Designing an antibody against arsenate reductase

The target is arsenate reductase from Thermobifida halotolerans, possibly a single domain of it. The antibody covers a patch of strands, the loop joining two of them, and a neighboring helical stretch. This surface mixes small nonpolar side chains with exposed arginines and acids.

Target sequence: MAEFDLLLATGMRAVARPEPSRLRLALDPAHESAARDLADRESRCCPFFTFAFTRYGGRLLVEVSVPDPRVPVLDALADRAVAVLRGASR

Starting antibody variable domains: VH: QVQLLESGGGLVQPGGSLRLSCAASGFTSKYDTMSWVRQAPGKGLEWVSGIDKNGYFIYYADSVKGRFTISRDNSKNTLYLQMNSLRAEDTAVYYCARRVVFRSGNRITEYWGQGTLVTVSS VL: QSVLTQPPSASGTPGQRVTISCSGSSSNIGRYDVSWYQQLPGTAPKLLIYKNNKRHSGVPDRFSGSKSGTSASLAISGLQSEDEADYYCSAEDSSLDAWVFGGGTKLTVL

The predicted pose of the binder on its target:
Amino acid sequence: MAEFDLLLATGMRAVARPEPSRLRLALDPAHESAARDLADRESRCCPFFTFAFTRYGGRLLVEVSVPDPRVPVLDALADRAVAVLRGASR
Amino acid sequence: QVQLLESGGGLVQPGGSLRLSCAASGFTSKYDTMSWVRQAPGKGLEWVSGIDKNGYFIYYADSVKGRFTISRDNSKNTLYLQMNSLRAEDTAVYYCARRVVFRSGNRITEYWGQGTLVTVSS
Amino acid sequence: QSVLTQPPSASGTPGQRVTISCSGSSSNIGRYDVSWYQQLPGTAPKLLIYKNNKRHSGVPDRFSGSKSGTSASLAISGLQSEDEADYYCSAEDSSLDAWVFGGGTKLTVL
């Protein structure tokens, strides 16, 4: 989870939750290498996370997915992401 | 209770423009996505466009890309669809839909309006 | 025509179990969750199932959903006359960057 806090702090611009098991982040493309490295380390620690990176329209999109029983973990991550954006926008 | 009310439908000539609105009532959520879905007379459902809460993630069906623009005004709790370069095949009832993912994440709620008719005819 | 393929019609008698299939691909059902919708004549669609098999609030437990590979199924047990409606499956599609609906299935209760 500490790696997620670093990922969220390194230029997150937006968060959405298309489905309960899927969280979608927009990150600063300049931080792609760091974001991929943090995601890789987090996957080794917590292999129930799936990360998918897409470059789209000058944006870096990251989709974080979990299996059904792990939705509460994704809830916690989503709450952290929203809190980071609110803090950044104030 | 959340209610969604579409407005702005009507008769328009091919090549014309029309702006749809969807007024939402009830509590807002930080995990909501709003969408436009249309249904041509006697046909099935076709997803048209979607937008997340803060307006950053925006999606369009290929059939409307470049012609339609989705937007939302959270201060008015209202969703919009600007439709330009209208064609006969855009004739449909246009529904507004709102999907809310609860904070706990295990549940969602989805609301639909009753629709507004758009007719594109000479 | 539809990215997701459903049979155009289905039928059953009261008390029977009916299933409605939805066939997709690796870019949609094979990758993303399936939702199911009911549309009664002259009304807006109503969400029945989300996350493949979770019932929306207020949906009776005789409605159930499942997914296997690139296909999904809606099952209605204990069929009732008020179940006569059109049913649609839906999923996100990664190749289109969009959501898609199946063509719909008209269910008749005999």

None of these antibodies has been made or assayed, so every structure and outcome is computed. Residues are numbered sequentially along each chain. At the start, heavy-chain Phe57 lies across the target's strands, heavy-chain CDR3 meets the target's loop at Arg17 to Pro20, and light-chain Glu92 pairs with target Arg22 and Arg24. Each variant is built on the current lead, initially this design, and compared with it.

What happens with heavy-chain D52I, S104Y and G105H plus light-chain Y50W, when only Asp52 has a steady contact, with target Ala16? Predicted affinity holds about level, and the lead stays. Heavy-chain Ile52 still meets Ala16, the heavy-chain Tyr104 backbone hydrogen-bonds to target Asp75, and light-chain Trp50 reaches target Pro20. Extra contacts need not bring a gain.

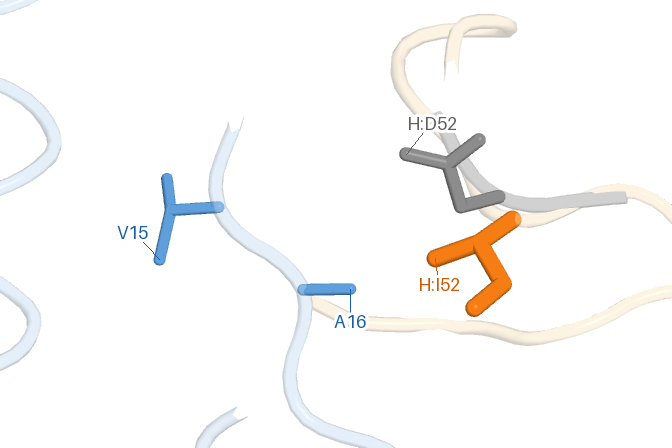
Heavy-chain D52I beside target Val15 and Ala16, with the old side chain gray, the new one orange and target residues blue. Here and below, any dashes link polar atoms that lie close in one sampled model; the text counts only contacts that most of the models share.

How do heavy-chain F57L, V101I and N106L fare together? Phe57 covers target Ala14 to Ala16, Arg24 to Ala26 and Leu61; Val101 touches target Arg17 and Pro20; Asn106 grazes target Val71. The calculation has no real preference, so the lead stands. The smaller leucine keeps only Ala14, Arg24 and Ala26, while the isoleucine adds target Glu19 and the other leucine settles against Val71. Losses and gains may cancel.

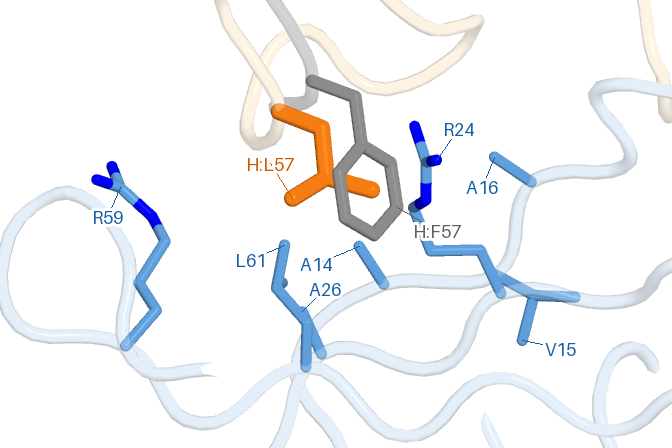
Heavy-chain F57L with target Ala14 to Ala16, Arg24, Ala26 and Leu61.

What does light-chain D97H do, replacing an aspartate that only brushes target Tyr56? Predicted affinity rises sharply, and this becomes the current lead. The histidine rests against target Thr54 and Tyr56 and hydrogen-bonds to the backbone of target Arg55. Heavy-chain Tyr59 and Tyr60 also engage that tyrosine. A ring that can both pack and hydrogen-bond probably suits this strand better than a small acid.

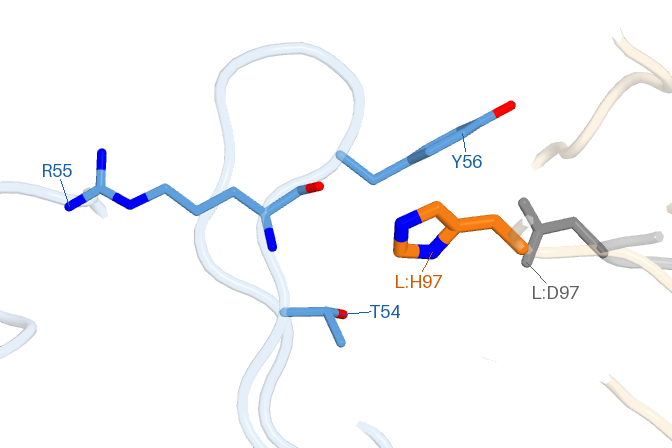
Light-chain D97H beside target Thr54, Arg55 and Tyr56.

What follows from heavy-chain F57Y, which adds a hydroxyl to the ring covering the target's strands? The result is a predicted loss, and the change is dropped. The ring loses target Leu25 and Leu61, and neighboring heavy-chain Tyr56 loses its backbone hydrogen bond to target Arg59. The hydroxyl may fit poorly on this largely nonpolar patch.

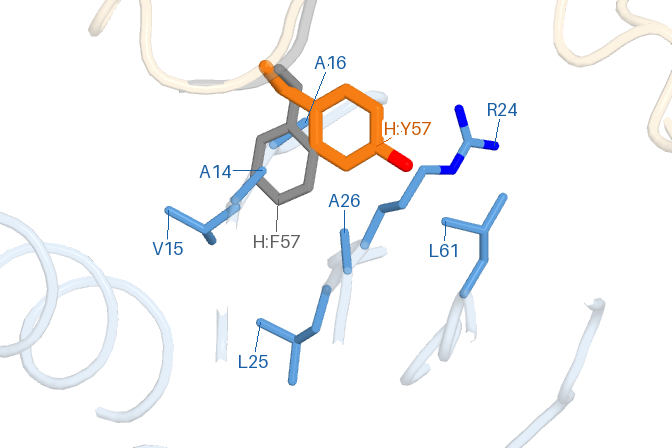
Heavy-chain F57Y, overlaid, with target Ala14 to Ala16, Arg24 to Ala26 and Leu61.

How about heavy-chain K30P, where the lysine scarcely reaches target Arg17? Predicted affinity hardly moves, and the lysine stays. Proline makes no steady contact, and nearby contacts are traded, suggesting that this lead depends little on the position.

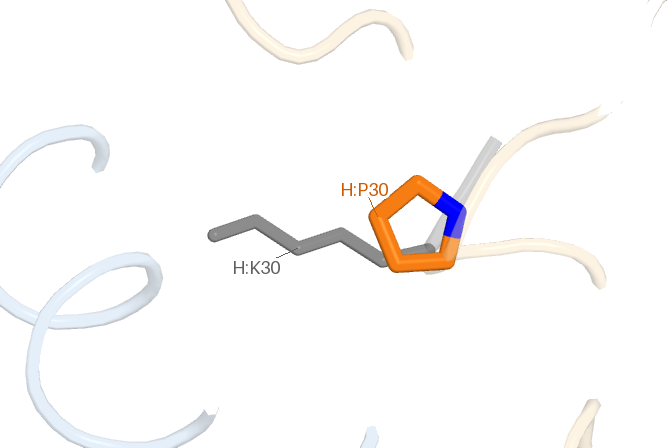
Heavy-chain K30P in an overlay, with no target residue near enough to draw.

What comes of heavy-chain K53S and Y56F with light-chain H97D and W99P? The lysine and tryptophan have no steady target contact, the tyrosine meets target Ala14 and Arg59, and the histidine holds target Thr54 to Tyr56. The variant is strongly disfavored by the calculation and discarded. No reliable binding arrangement emerges. Undoing the histidine is a likely contributor, though proline could also distort its loop.

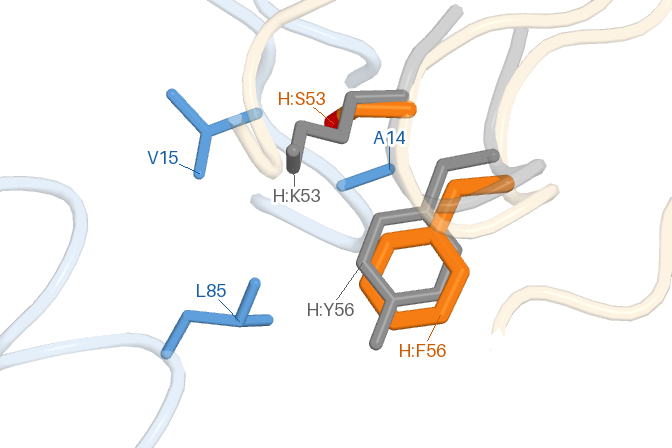
Heavy-chain Y56F and K53S, overlaid, near target Ala14, Val15 and Leu85.

What if heavy-chain F57N, I58V and N106I join light-chain K51M? Phe57 covers the strands, Ile58 grazes target Tyr56, Asn106 hydrogen-bonds to target Asp68, and Lys51 pairs with target Glu19. Predicted affinity falls steeply, leaving the lead in place. The antibody cannot be placed with confidence. Losing a broad nonpolar contact and two polar links could explain this, but their shares are unknown.

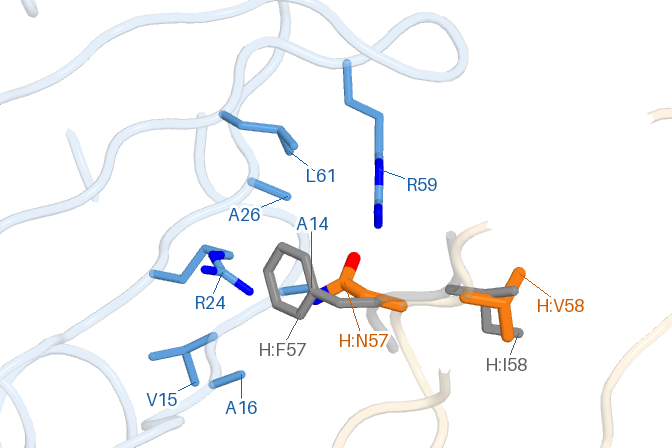
Heavy-chain F57N and I58V, overlaid, near target Ala14 to Ala16, Arg24, Ala26 and Leu61.

How does heavy-chain Y31L perform, given that the tyrosine now lies against target Arg17, Glu19 and Pro20? It brings a large predicted loss and is set aside. Leucine keeps Arg17 and touches target Val82, but leaves the other two. A flat aromatic ring probably fits beside Arg17 better than a branched chain.

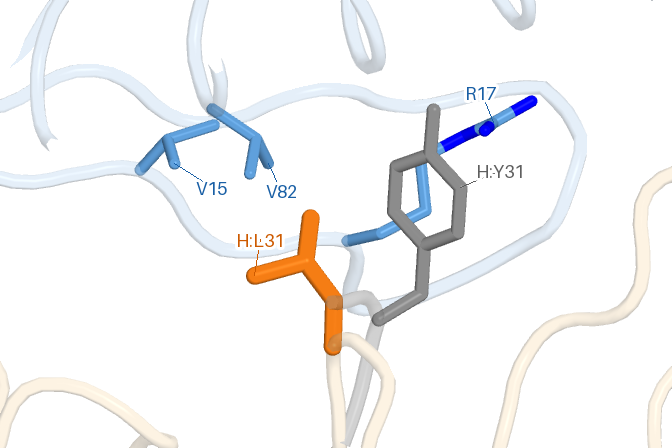
Heavy-chain Y31L, overlaid, with target Val15, Arg17 and Val82.

And heavy-chain Y31L together with D52G and N106A, where Asp52 touches target Ala16 and Asn106 bonds to target Asp68? Again predicted affinity drops a long way, and the lead remains. The model finds no dependable placement. Since the leucine is costly alone, the effect of the two truncations is unclear.

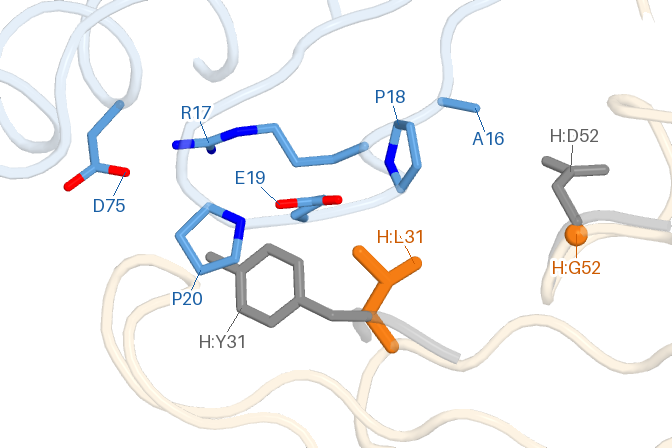
Heavy-chain Y31L and D52G, overlaid, near target Ala16 to Pro20 and Asp75.

What about heavy-chain K53A and R103E with light-chain H97D and A98I? Arg103 touches target Pro20 and pairs with target Asp75, though it lies near the like-charged target Arg17. His97 holds target Thr54 to Tyr56, and the other two make no steady contact. The calculation strongly disfavors this set, which is not kept. The antibody shifts, the new glutamate barely reaches Arg17 and Asp75, and the restored aspartate keeps only Tyr56. Losing the histidine and facing an acidic helix with an acid may both hurt.

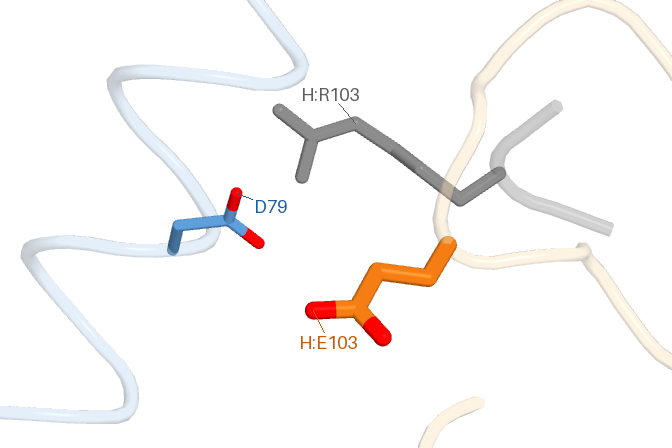
Heavy-chain R103E, overlaid, near target Asp79.

What is the effect of heavy-chain D52N, swapping acid for amide beside target Ala16? Predicted affinity falls, so the aspartate stays. Asparagine keeps the same contact, while heavy-chain Tyr31 slips off target Glu19 and Pro20. The local contacts do not explain the loss.

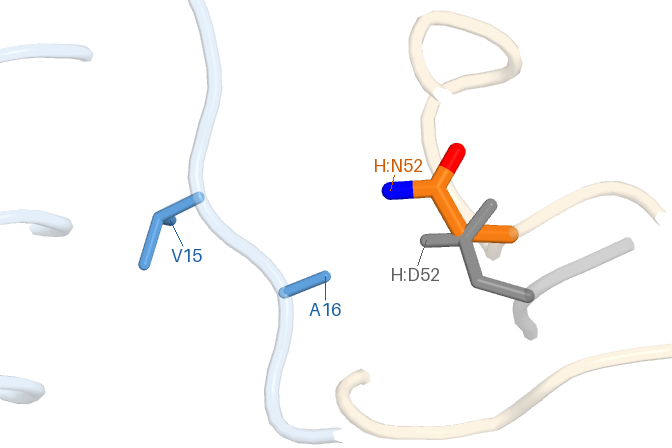
Heavy-chain D52N beside target Val15 and Ala16.

How do heavy-chain Y31F, K53R, R103Y and S104G work together? Tyr31 lies on the target's loop, Arg103 sits among target Arg17, Pro20 and Asp75, and the other two lack steady contacts. They give a predicted gain, and all four enter the current lead. The antibody shifts so that Phe31 touches target Val15, Ala16, Arg17, Ala78 and Val82. Tyr103 lies against target Asp75 and Asp79, hydrogen-bonding to the latter, and the Gly104 backbone bonds to Asp75. Arg53 makes no steady contact, while heavy-chain Lys30 now pairs with Asp79. Better nonpolar packing and relief of repulsion near Arg17 are plausible reasons, but no single change can claim the credit.

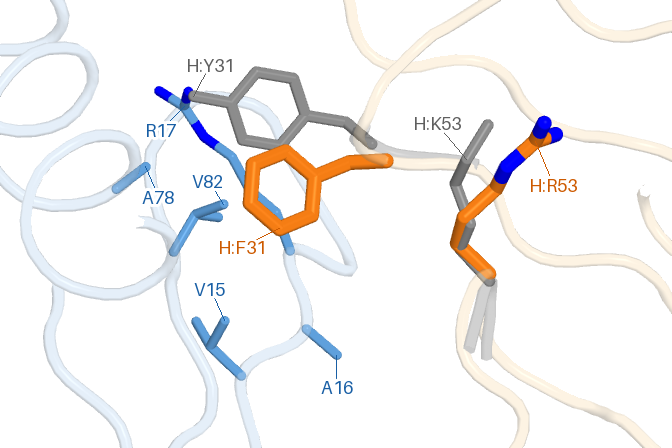
Heavy-chain Y31F and K53R, overlaid, with target Val15 to Arg17, Ala78 and Val82.

What does heavy-chain Y56F do alone, now that the tyrosine touches target Arg13, Ala14, Ala26 and Arg59, with a backbone hydrogen bond to the last? There is no clear predicted gain or loss, and the lead is unchanged. Phenylalanine retains only Ala14, so the other contacts seem dispensable.

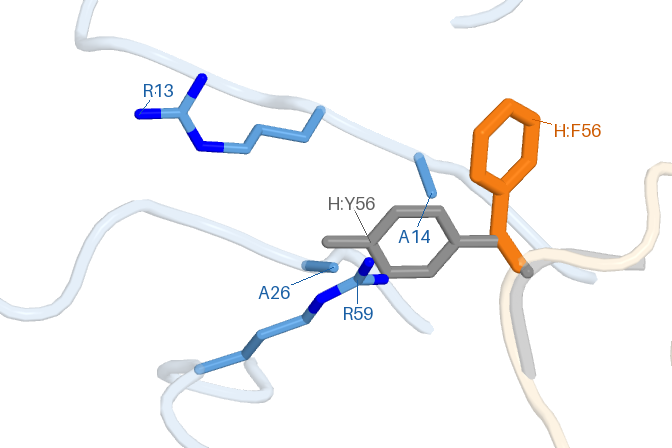
Heavy-chain Y56F with target Arg13, Ala14, Ala26 and Arg59.

What happens when heavy-chain Y56R, F57N and Y103M replace two rings on the target's strands and one against target Asp75 and Asp79? A large predicted loss keeps all three out of the lead. No trustworthy complex is obtained. The new arginine may repel target Arg13 and Arg59, and both variants carrying F57N fare badly, although neither isolates it.

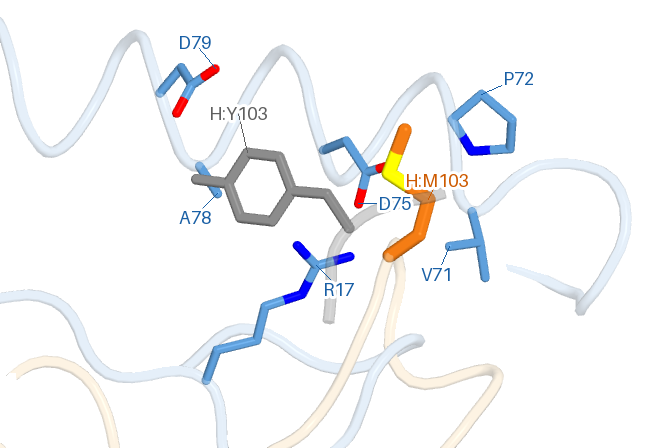
Heavy-chain Y103M, overlaid, near target Arg17, Asp75, Ala78 and Asp79.

How does heavy-chain F31D fare with light-chain K51H and E92Q? Phe31 sits between the target's strand and helix, Lys51 binds target Ser21 and Asp68, and Glu92 pairs with target Arg22 and Arg24 while lying near target Glu63. The combination is disfavored by the calculation and left behind. The aspartate makes no steady contact, and the histidine and glutamine offer hydrogen bonds to Asp68 and Arg24 in place of salt bridges. Lost packing and weaker charge pairing probably share the cost.

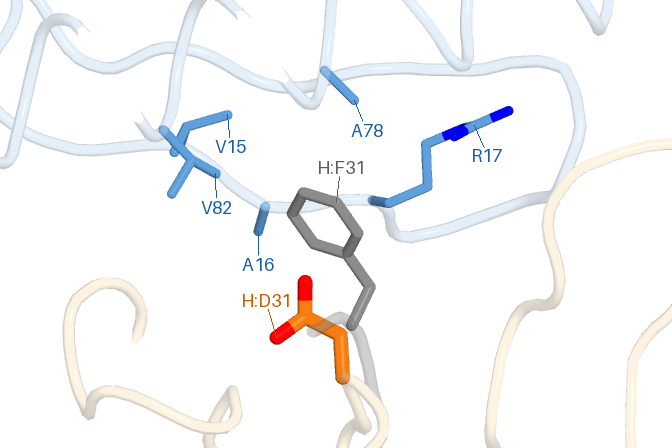
Heavy-chain F31D near target Val15 to Arg17, Ala78 and Val82.

What results from heavy-chain Y56Q and V101I with light-chain H56P? The tyrosine spans target Arg13, Ala14, Ala26 and Arg59, the valine touches target Arg17, Glu19 and Pro20, and the histidine has no steady contact. Predicted affinity rises, and all three are carried forward. Glutamine keeps Ala14 and the backbone bond to Arg59, isoleucine meets the same partners as valine, and proline stays clear of the target. Isoleucine may fit more snugly, but the contacts do not settle the cause.

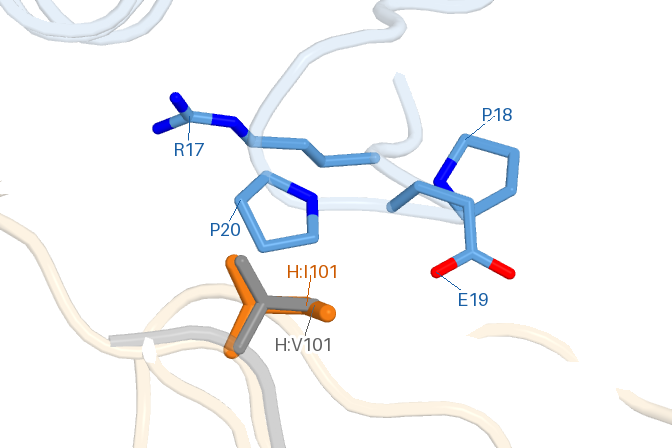
Heavy-chain V101I against target Arg17 to Pro20.

This last lead is the best overall, with a confidently modelled interface and a large predicted gain over the start. It carries heavy-chain Y31F, K53R, Y56Q, V101I, R103Y and S104G, and light-chain H56P and D97H.

Final sequence: VH: QVQLLESGGGLVQPGGSLRLSCAASGFTSKFDTMSWVRQAPGKGLEWVSGIDRNGQFIYYADSVKGRFTISRDNSKNTLYLQMNSLRAEDTAVYYCARRVIFYGGNRITEYWGQGTLVTVSS VL: QSVLTQPPSASGTPGQRVTISCSGSSSNIGRYDVSWYQQLPGTAPKLLIYKNNKRPSGVPDRFSGSKSGTSASLAISGLQSEDEADYYCSAEDSSLHAWVFGGGTKLTVL

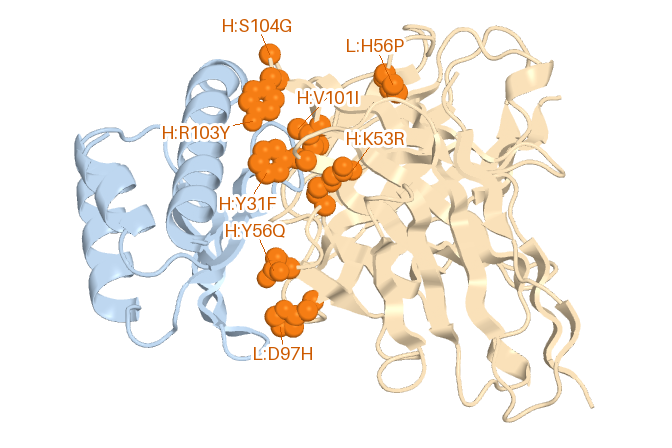
The final complex, with the target pale blue, the antibody pale orange and side chains that differ from the start as orange spheres.

For this target, the predictions favor histidine at light-chain 97 against target Tyr56, phenylalanine at heavy-chain 57 across the strands, and an aromatic ring at heavy-chain 31 beside target Arg17. With support only from combined changes, they also favor tyrosine and glycine at heavy-chain 103 and 104 along the acidic helix, isoleucine at heavy-chain 101 on the target's loop, and keeping the salt bridges from light-chain Lys51 to target Asp68 and light-chain Glu92 to target Arg22 and Arg24. Heavy-chain 56 accepts tyrosine, phenylalanine or glutamine. The clearest choices to avoid are aspartate at light-chain 97 and, in the heavy chain, leucine at 31, asparagine at 52 and tyrosine at 57. Heavy-chain Asn57, Asp31 and Glu103 are suspect too, appearing only in disfavored combinations.